The target is the phage XkdN-like protein.

Target sequence: MRELECFFQENCYLPSNEKIMVSDRFGDGELLWEIRAVREAELRKMERETEENLCAAAVVFPDLQDRKLWESYGAKSGADVLQKMLTPAEYLRLQKAVIALNGFQKRKAERRETAKN

Starting binder sequence: GMTPAQKLRALYEEEAEETGTTDEFADDVIDIALDLEEDGALIAAKILRRMAVKKLERVFGPEFAERLQ

Here is the predicted structure of the unmutated complex.
Amino acid sequence: MRELECFFQENCYLPSNEKIMVSDRFGDGELLWEIRAVREAELRKMERETEENLCAAAVVFPDLQDRKLWESYGAKSGADVLQKMLTPAEYLRLQKAVIALNGFQKRKAERRETAKN
Amino acid sequence: GMTPAQKLRALYEEEAEETGTTDEFADDVIDIALDLEEDGALIAAKILRRMAVKKLERVFGPEFAERLQ
């Protein structure tokens, strides 16, 4: 039976957070980052539609809104902290995880780039 | 005309041919942005295009983004 109540927030799965290793430079190599999926409404309300803002919004731990954290990096936002804190490889790792968790993926790879040309 | 992700794909391929250099991450992200544009998810597509552009500035140099005008 089709039931509307299946769609109520309390009766559906919340997006599962993911714990990932972004860098071993923190917490003696044992500290995992925690990321979440963003909802469509968050994208539509984003002040600037940038990849750094998406990444900053997706991070649950560490808390990128902590003002002491900002001060330690001379940063003015969570997105700014990320760019000042992470090496290029670490940032790429975070980007890949955020893309995957939000379900952004290529359609089945049935096309070849050369064949399209 | 071309859509924004189509323009980005075209410029990437031109630069890759001229330099002999490619980037798998940017390649994949551009493909995702193209699919998102086709599906009408324009905000997500814009974000991913910007992600690819930032990566490609590191691969091809800072002037890459200026050529997308």
């Amino acid at each position: 039976m089709r039931e509307l109540e299946c769609f109520f927030q309390e009766n559906c799965y919340l997006p599962s957070n993911e714990k990932i290793m972004v860098s071993d430079r923190f917490g003696d190599g044992e500290l995992l980052w925690e990321i979440r999926a963003v909802r469509e409404a968050e994208l539509r309300k984003m002040e600037r539609e940038t990849e750094e803002n998406l990444c900053a919004a997706a991070v649950v731990f560490p808390d990128l809104q902590d003002r002491k954290l900002w001060e330690s990096y001379g940063a003015k936002s969570g997105a700014d902290v990320l760019q000042k804190m992470l090496t290029p490889a670490e940032y790429l790792r975070l980007q890949k995880a955020v893309i995957a968790l939000n379900g952004f993926q290529k359609r089945k790879a049935e096309r070849r780039e050369t064949a399209k040309n | 005309g071309m859509t924004p992700a189509q323009k980005l794909r075209a410029l990437y391929e031109e630069e890759a041919e001229e330099t002999g250099t490619t980037d798998e991450f940017a390649d994949d992200v551009i493909d995702i942005a193209l699919d998102l544009e086709e599906d009408g998810a324009l905000i997500a597509a814009k974000i991913l295009r910007r992600m690819a552009v930032k990566k490609l500035e590191r691969v091809f140099g800072p002037e890459f983004a200026e050529r997308l005008q």

All structures and binding outcomes described here come from computation, not from measurement.

## Trial 1: E24D

What happens when E24D shortens an acidic side chain in the binder's second helix? The mutation is predicted to be tolerated, scoring about the same as the template, the best design so far. Neither residue makes steady contact with the target. Elsewhere, binder K46 and R50 stop packing against target E49 and T50, respectively, at no evident cost. Without a gain, the starting design remains the template.

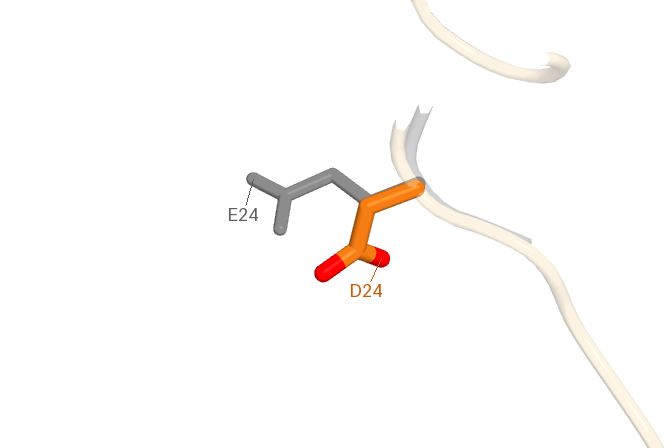
E24D, with the old side chain in gray and the new in orange; target residues, blue in these close-ups, are too distant to appear here. The close-ups each come from a single predicted structure, whose polar contacts are dashed; the description keeps to bonds found in a majority of the models.

## Trial 2: V29A/D35E/L48F/K54P

How does V29A/D35E/L48F/K54P fare across the second and third helices? It is predicted to bind more weakly, and the template stands. In the template, V29 grazes target I99, L48 rests on target F104, and D35 forms salt bridges with target R107 and R111. Binder K54 pairs with target E51 and E52.

The variant cannot be placed reliably on the target. Proline is a natural suspect, since it removes K54's charge and tends to break helices, but the blame cannot be assigned to one mutation.

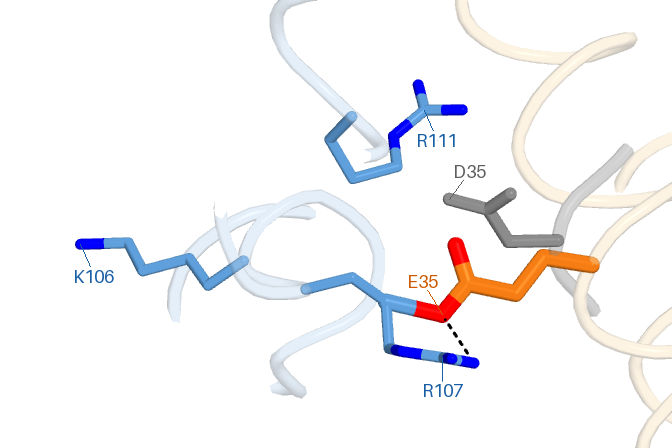
D35E with target K106, R107 and R111.

## Trial 3: I47G

What does I47G do in the third helix? The result is inferior by the score and is set aside. Binder I47 nestles against target E49, T50, E51 and L54, where a loop meets a helix. With glycine, the model finds no convincing bound arrangement. Removing the side chain probably empties this packing site, and glycine's flexibility may also loosen the binder's helix.

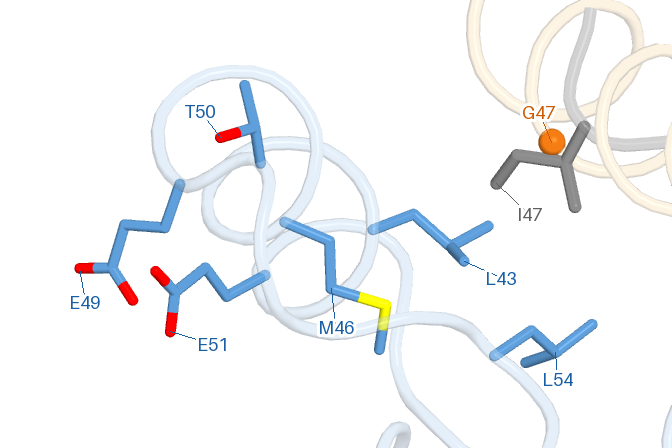
I47G with target L43, M46, E49, T50, E51 and L54.

## Trial 4: K7R

Does K7R, in the first helix, make a difference? The score is essentially unchanged, so the template keeps its lysine. Neither side chain engages the target consistently, which probably explains why one positive residue can stand in for another.

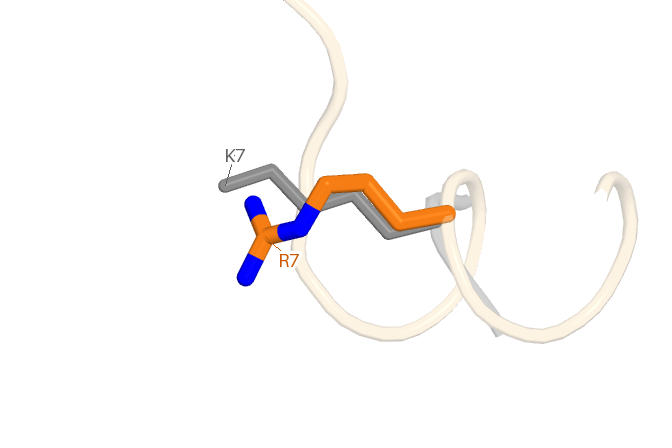
K7R, with no target residue near enough to draw.

## Trial 5: R50K

What about the reverse exchange, R50K, in the third helix? It is predicted to be tolerated, without improving on the template, and is not kept. Binder R50 packs against target E49 and T50 and hydrogen-bonds to the backbone of E49. Lysine keeps the hydrogen bond but gives up the packing, while binder I43 and K46 lose packing against target L43 and E49, respectively. The preserved backbone bond may be enough here.

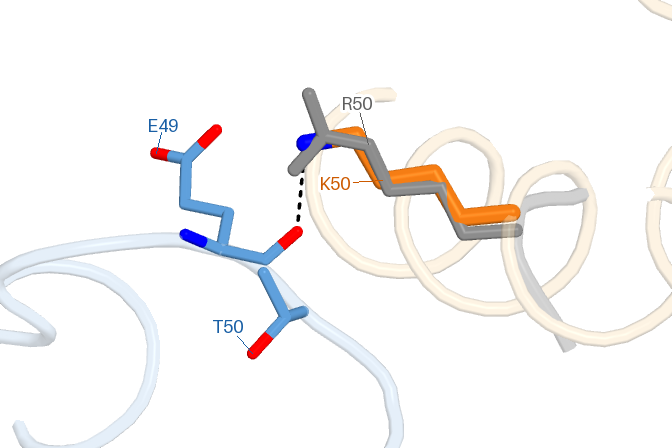
R50K beside target E49 and T50.

## Trial 6: I32V

How much does one methylene group matter in I32V? Enough that the design is predicted to bind more weakly, so I32 stays. From the second helix, this isoleucine lies against the target loop at F104, Q105 and K106. The valine variant has no dependable bound model. Valine is similarly hydrophobic and branched, which suggests that the fit depends on isoleucine's particular size and shape.

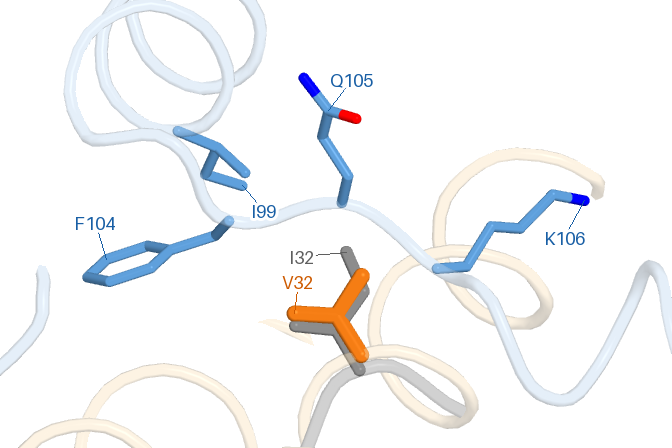
I32V with target I99, F104, Q105 and K106.

## Trial 7: D31Y/D35W/I47N/M51L

What follows from D31Y/D35W/I47N/M51L? The combination is predicted to be severely damaging and is discarded. Binder D31 normally lies against target K106, while D35 pairs with target R107 and hydrogen-bonds to its backbone. On the third helix, I47 packs near target L54, and M51 reaches target E51, Q95 and I99.

The variant's position on the target is uncertain. Bulky aromatics may suit the basic loop poorly, and a polar residue at binder position 47 may spoil the packing, but these effects are not separated.

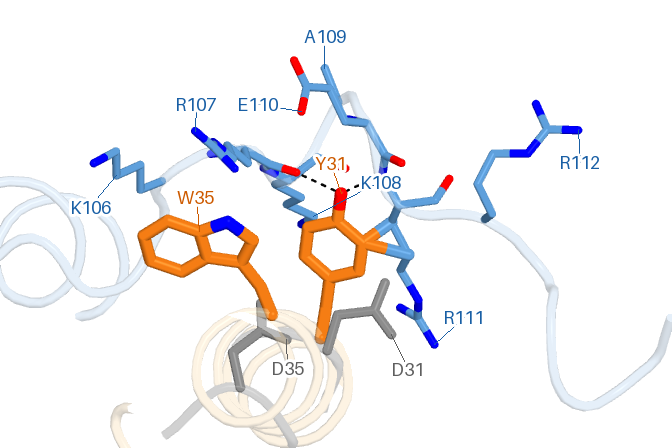
D35W and D31Y with the target stretch from K106 to R112.

## Trial 8: R9Q/D35E/D39A/A44T

Where does R9Q/D35E/D39A/A44T leave the design? It is inferior by the score, and the template is unchanged. Binder R9 has no lasting target contact, but D35 and D39 both form salt bridges with target R107, and A44 sits against target F104.

No trustworthy complex emerges. Lengthening one acid and removing the other could disturb the hold on R107, while threonine could crowd F104. D35E has now appeared in two weaker predicted binders, though never by itself.

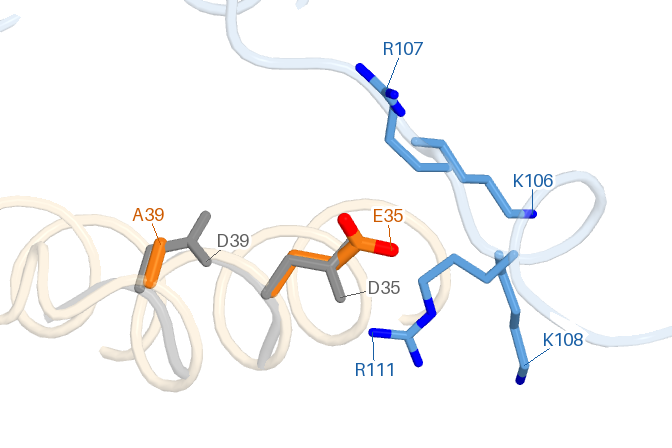
D35E and D39A with target K106, R107, K108 and R111.

## Trial 9: D39Y

What is the effect of D39Y alone? It is predicted to be damaging and is not carried forward. The aspartate, on the second helix, forms a salt bridge with target R107, whereas the tyrosine variant has no well-defined binding position. The likeliest reading is that the negative charge matters, even with binder D35 and E38 available to the same arginine. Tyrosine's bulk could also contribute.

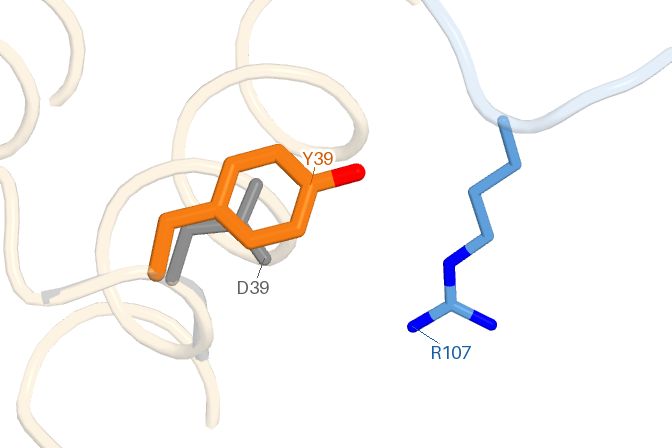
D39Y beside target R107.

## Trial 10: F25N/D28A/R50H/M51Y

How does F25N/D28A/R50H/M51Y compare with the template? It is predicted to bind much more weakly and is dropped. Binder F25 covers target L92, Q95, K96 and I99 along a helix, with binder M51 sharing Q95 and I99. D28 forms a salt bridge with target K106, and R50 bonds to the backbone of target E49.

The model cannot settle on a complex. Losing an aromatic ring from a partly hydrophobic patch and a charged partner from K106 could each be costly, though neither is tested alone.

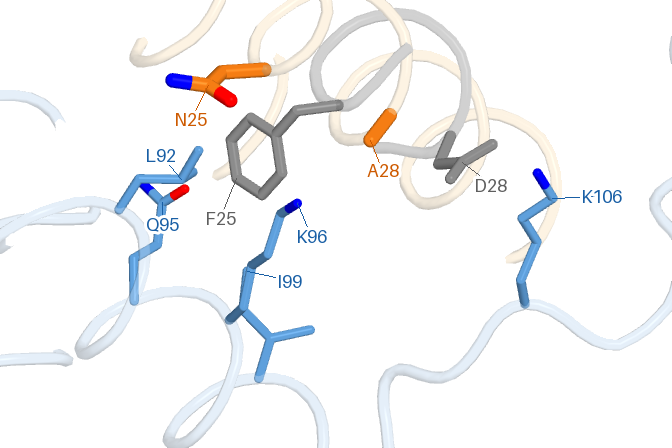
F25N and D28A with target L92, Q95, K96, I99 and K106.

## Trial 11: K55H

What does K55H bring to the third helix? The design is far superior by the score and becomes the template. Lysine only brushes target L92, and histidine does the same. The visible change lies elsewhere: binder I43 and K46 move their packing from target E49 to E47, and K46's salt bridge follows.

These contacts do not explain so large a gain. A compact, mostly neutral ring may sit better near a leucine than a charged lysine does, but that is conjecture.

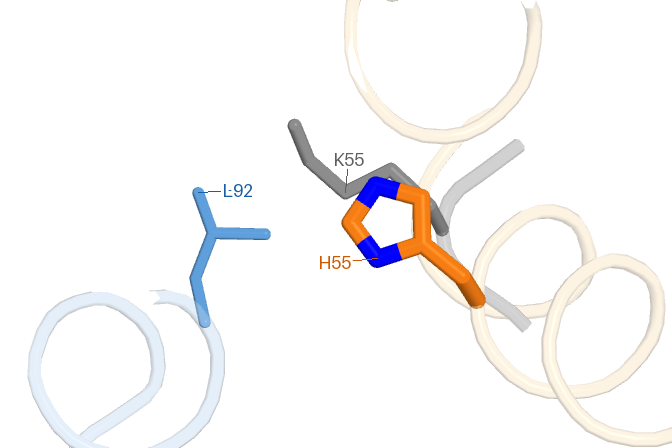
K55H beside target L92.

## Trial 12: G1S/Q6E/E24D/R50N

What happens when G1S/Q6E/E24D/R50N is added? The design is predicted to bind more tightly, and all four mutations enter the template. Binder positions 1, 6 and 24 have no steady target contact before or after. R50, which in the K55H design bonds to the backbones of target M46 and E47, gives way to an asparagine that packs against target T50 and bonds to the backbone of E51.

Binder I43 and K46 resume packing against target E49 instead of E47, and one hydrogen bond between binder D35 and target R107 is lost. R50N is the most plausible contributor, since a short amide suits a nearby backbone, but no variant isolates it.

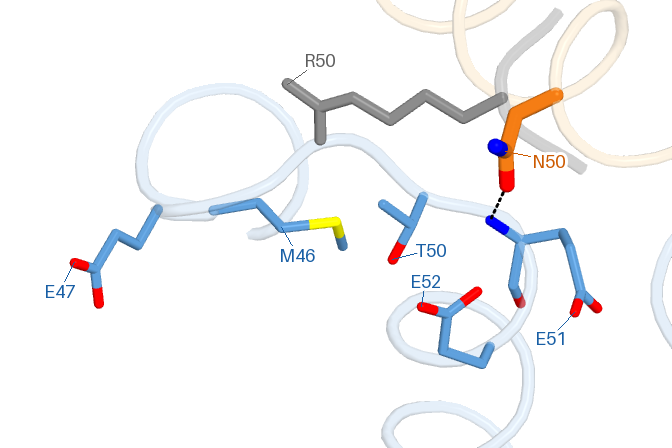
R50N with target M46, E47, T50, E51 and E52.

## Trial 13: F25T/I43S/L48I/N50K

How does the design respond to F25T/I43S/L48I/N50K? It is far inferior by the score, so the template holds. Binder F25 had covered target L92, K96 and I99, and I43 had lain against target L43, R44 and E49. L48 had touched target F104, and N50 the backbone of target E51.

With no reliable complex to inspect, one reasonable inference is that small polar residues cannot replace the hydrophobic surfaces of F25 and I43. Lysine at position 50 was tolerated on the starting design, though it now displaces asparagine in a different setting.

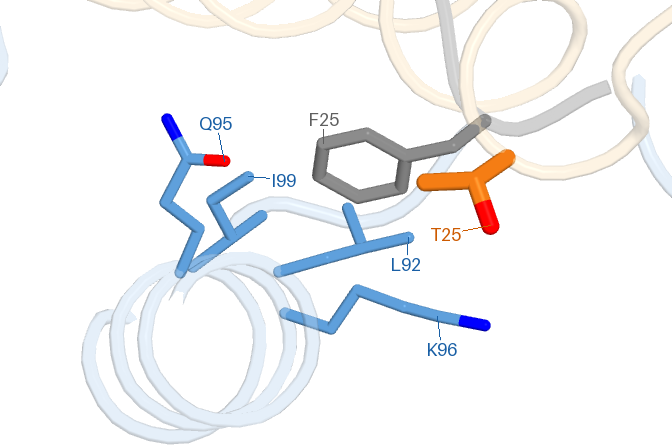
F25T with target L92, Q95, K96 and I99.

## Trial 14: I32F/D35W/D39S/L48V

What comes of I32F/D35W/D39S/L48V? Predicted binding is much weaker, and none of the mutations is retained. Binder I32 and L48 both pack against target F104 in the template, while D35 bonds to the backbone of target R107 and D39 pairs with its charge. The variant yields no credible bound structure. Reshaping the packing around F104 while removing two acids probably disrupts the grip on this loop.

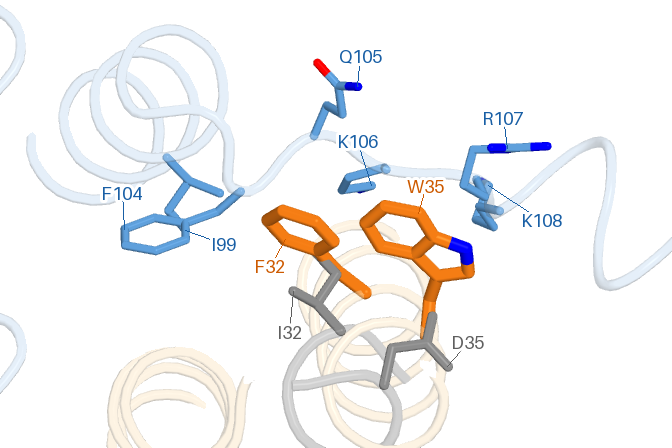
I32F and D35W with target I99 and F104 through K108.

## Trial 15: I32M/I43F/A44G/K46E

How does I32M/I43F/A44G/K46E perform? It is predicted to be highly damaging, leaving the template in place. Binder M32 keeps isoleucine's contacts and adds target I99, but F43 retains only target R44, and G44 no longer reaches target F104. E46 loses the salt bridge to target E49, as expected when like charges meet. Binder N50 also loses its hold on target T50 and E51.

The losses cluster on the third helix and seem to outweigh the added packing, although methionine's own effect remains unknown.

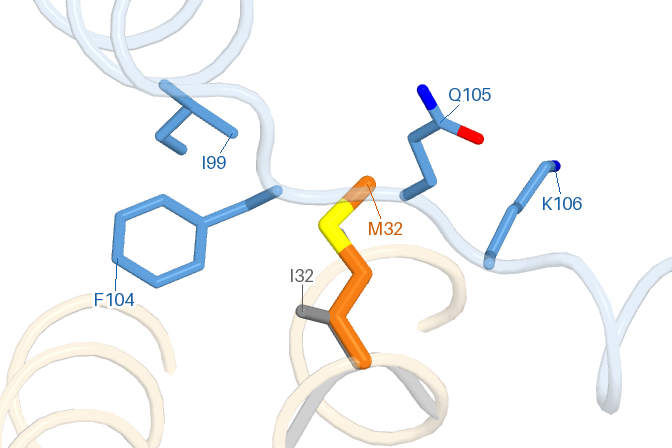
I32M with target I99, F104, Q105 and K106.

## Trial 16: D31E/I43Y/K46N/H55Y

What does D31E/I43Y/K46N/H55Y do? By the score it is greatly inferior, and it is not adopted. Binder E31 stays against target K106 and gains a salt bridge with R112. However, Y43 trades target L43 and E49 for E47, and N46 replaces the salt bridge to target E49 with a hydrogen bond to E47.

In the current template, H55 packs against target L92 and Q95 and hydrogen-bonds to Q95; tyrosine keeps only L92. Binder N50 again loses its contacts. The new salt bridge apparently cannot offset these changes along the third helix.

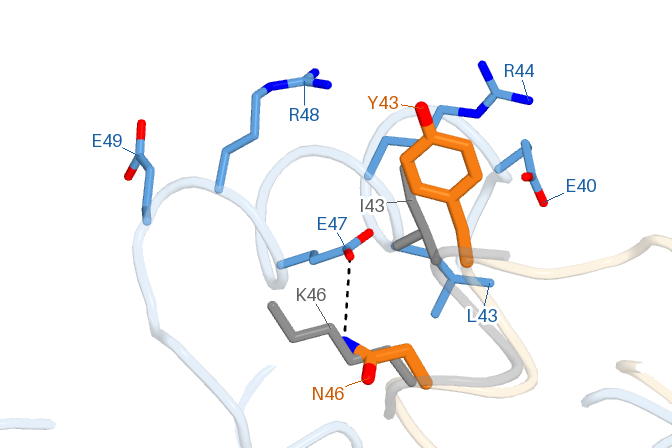
I43Y and K46N with target E40, L43, R44, E47, R48 and E49.

## What the target favors

The best design comes from trial 12 and carries G1S/Q6E/E24D/R50N/K55H. It is far superior to the start by the score, and its interface is modelled with confidence.

Final binder sequence: SMTPAEKLRALYEEEAEETGTTDDFADDVIDIALDLEEDGALIAAKILRNMAVKHLERVFGPEFAERLQ

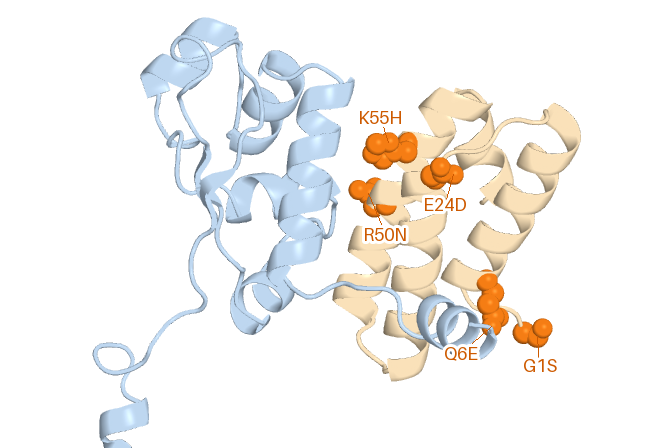
The final complex, with the target in pale blue, the binder in pale orange, and side chains that differ from the start as orange spheres.

The predictions favor closely fitted hydrophobic side chains: binder I32, L36, A44 and L48 around target F104, F25 and M51 against the target helix bearing I99, and I43 and I47 near target L43 and L54. Single mutations support the two isoleucines at 32 and 47; the other positions rest on contacts or combined mutations.

They also favor complementary charges, with binder D28 facing target K106, and D35, E38 and D39 surrounding target R107. On the third helix, binder K46 and K54 meet target E49, E51 and E52. Histidine at binder position 55, beside target L92 and Q95, gives the clearest predicted gain, and position 50 appears to suit a side chain that can hydrogen-bond to the target backbone.

The changes to avoid, by these predictions, are shrinking I32 or I47 and replacing D39 with tyrosine. Less certainly, they argue against polar replacements for the hydrophobic contacts, loss of the paired charges, added aromatic bulk at positions 35 and 43, and proline in the third helix.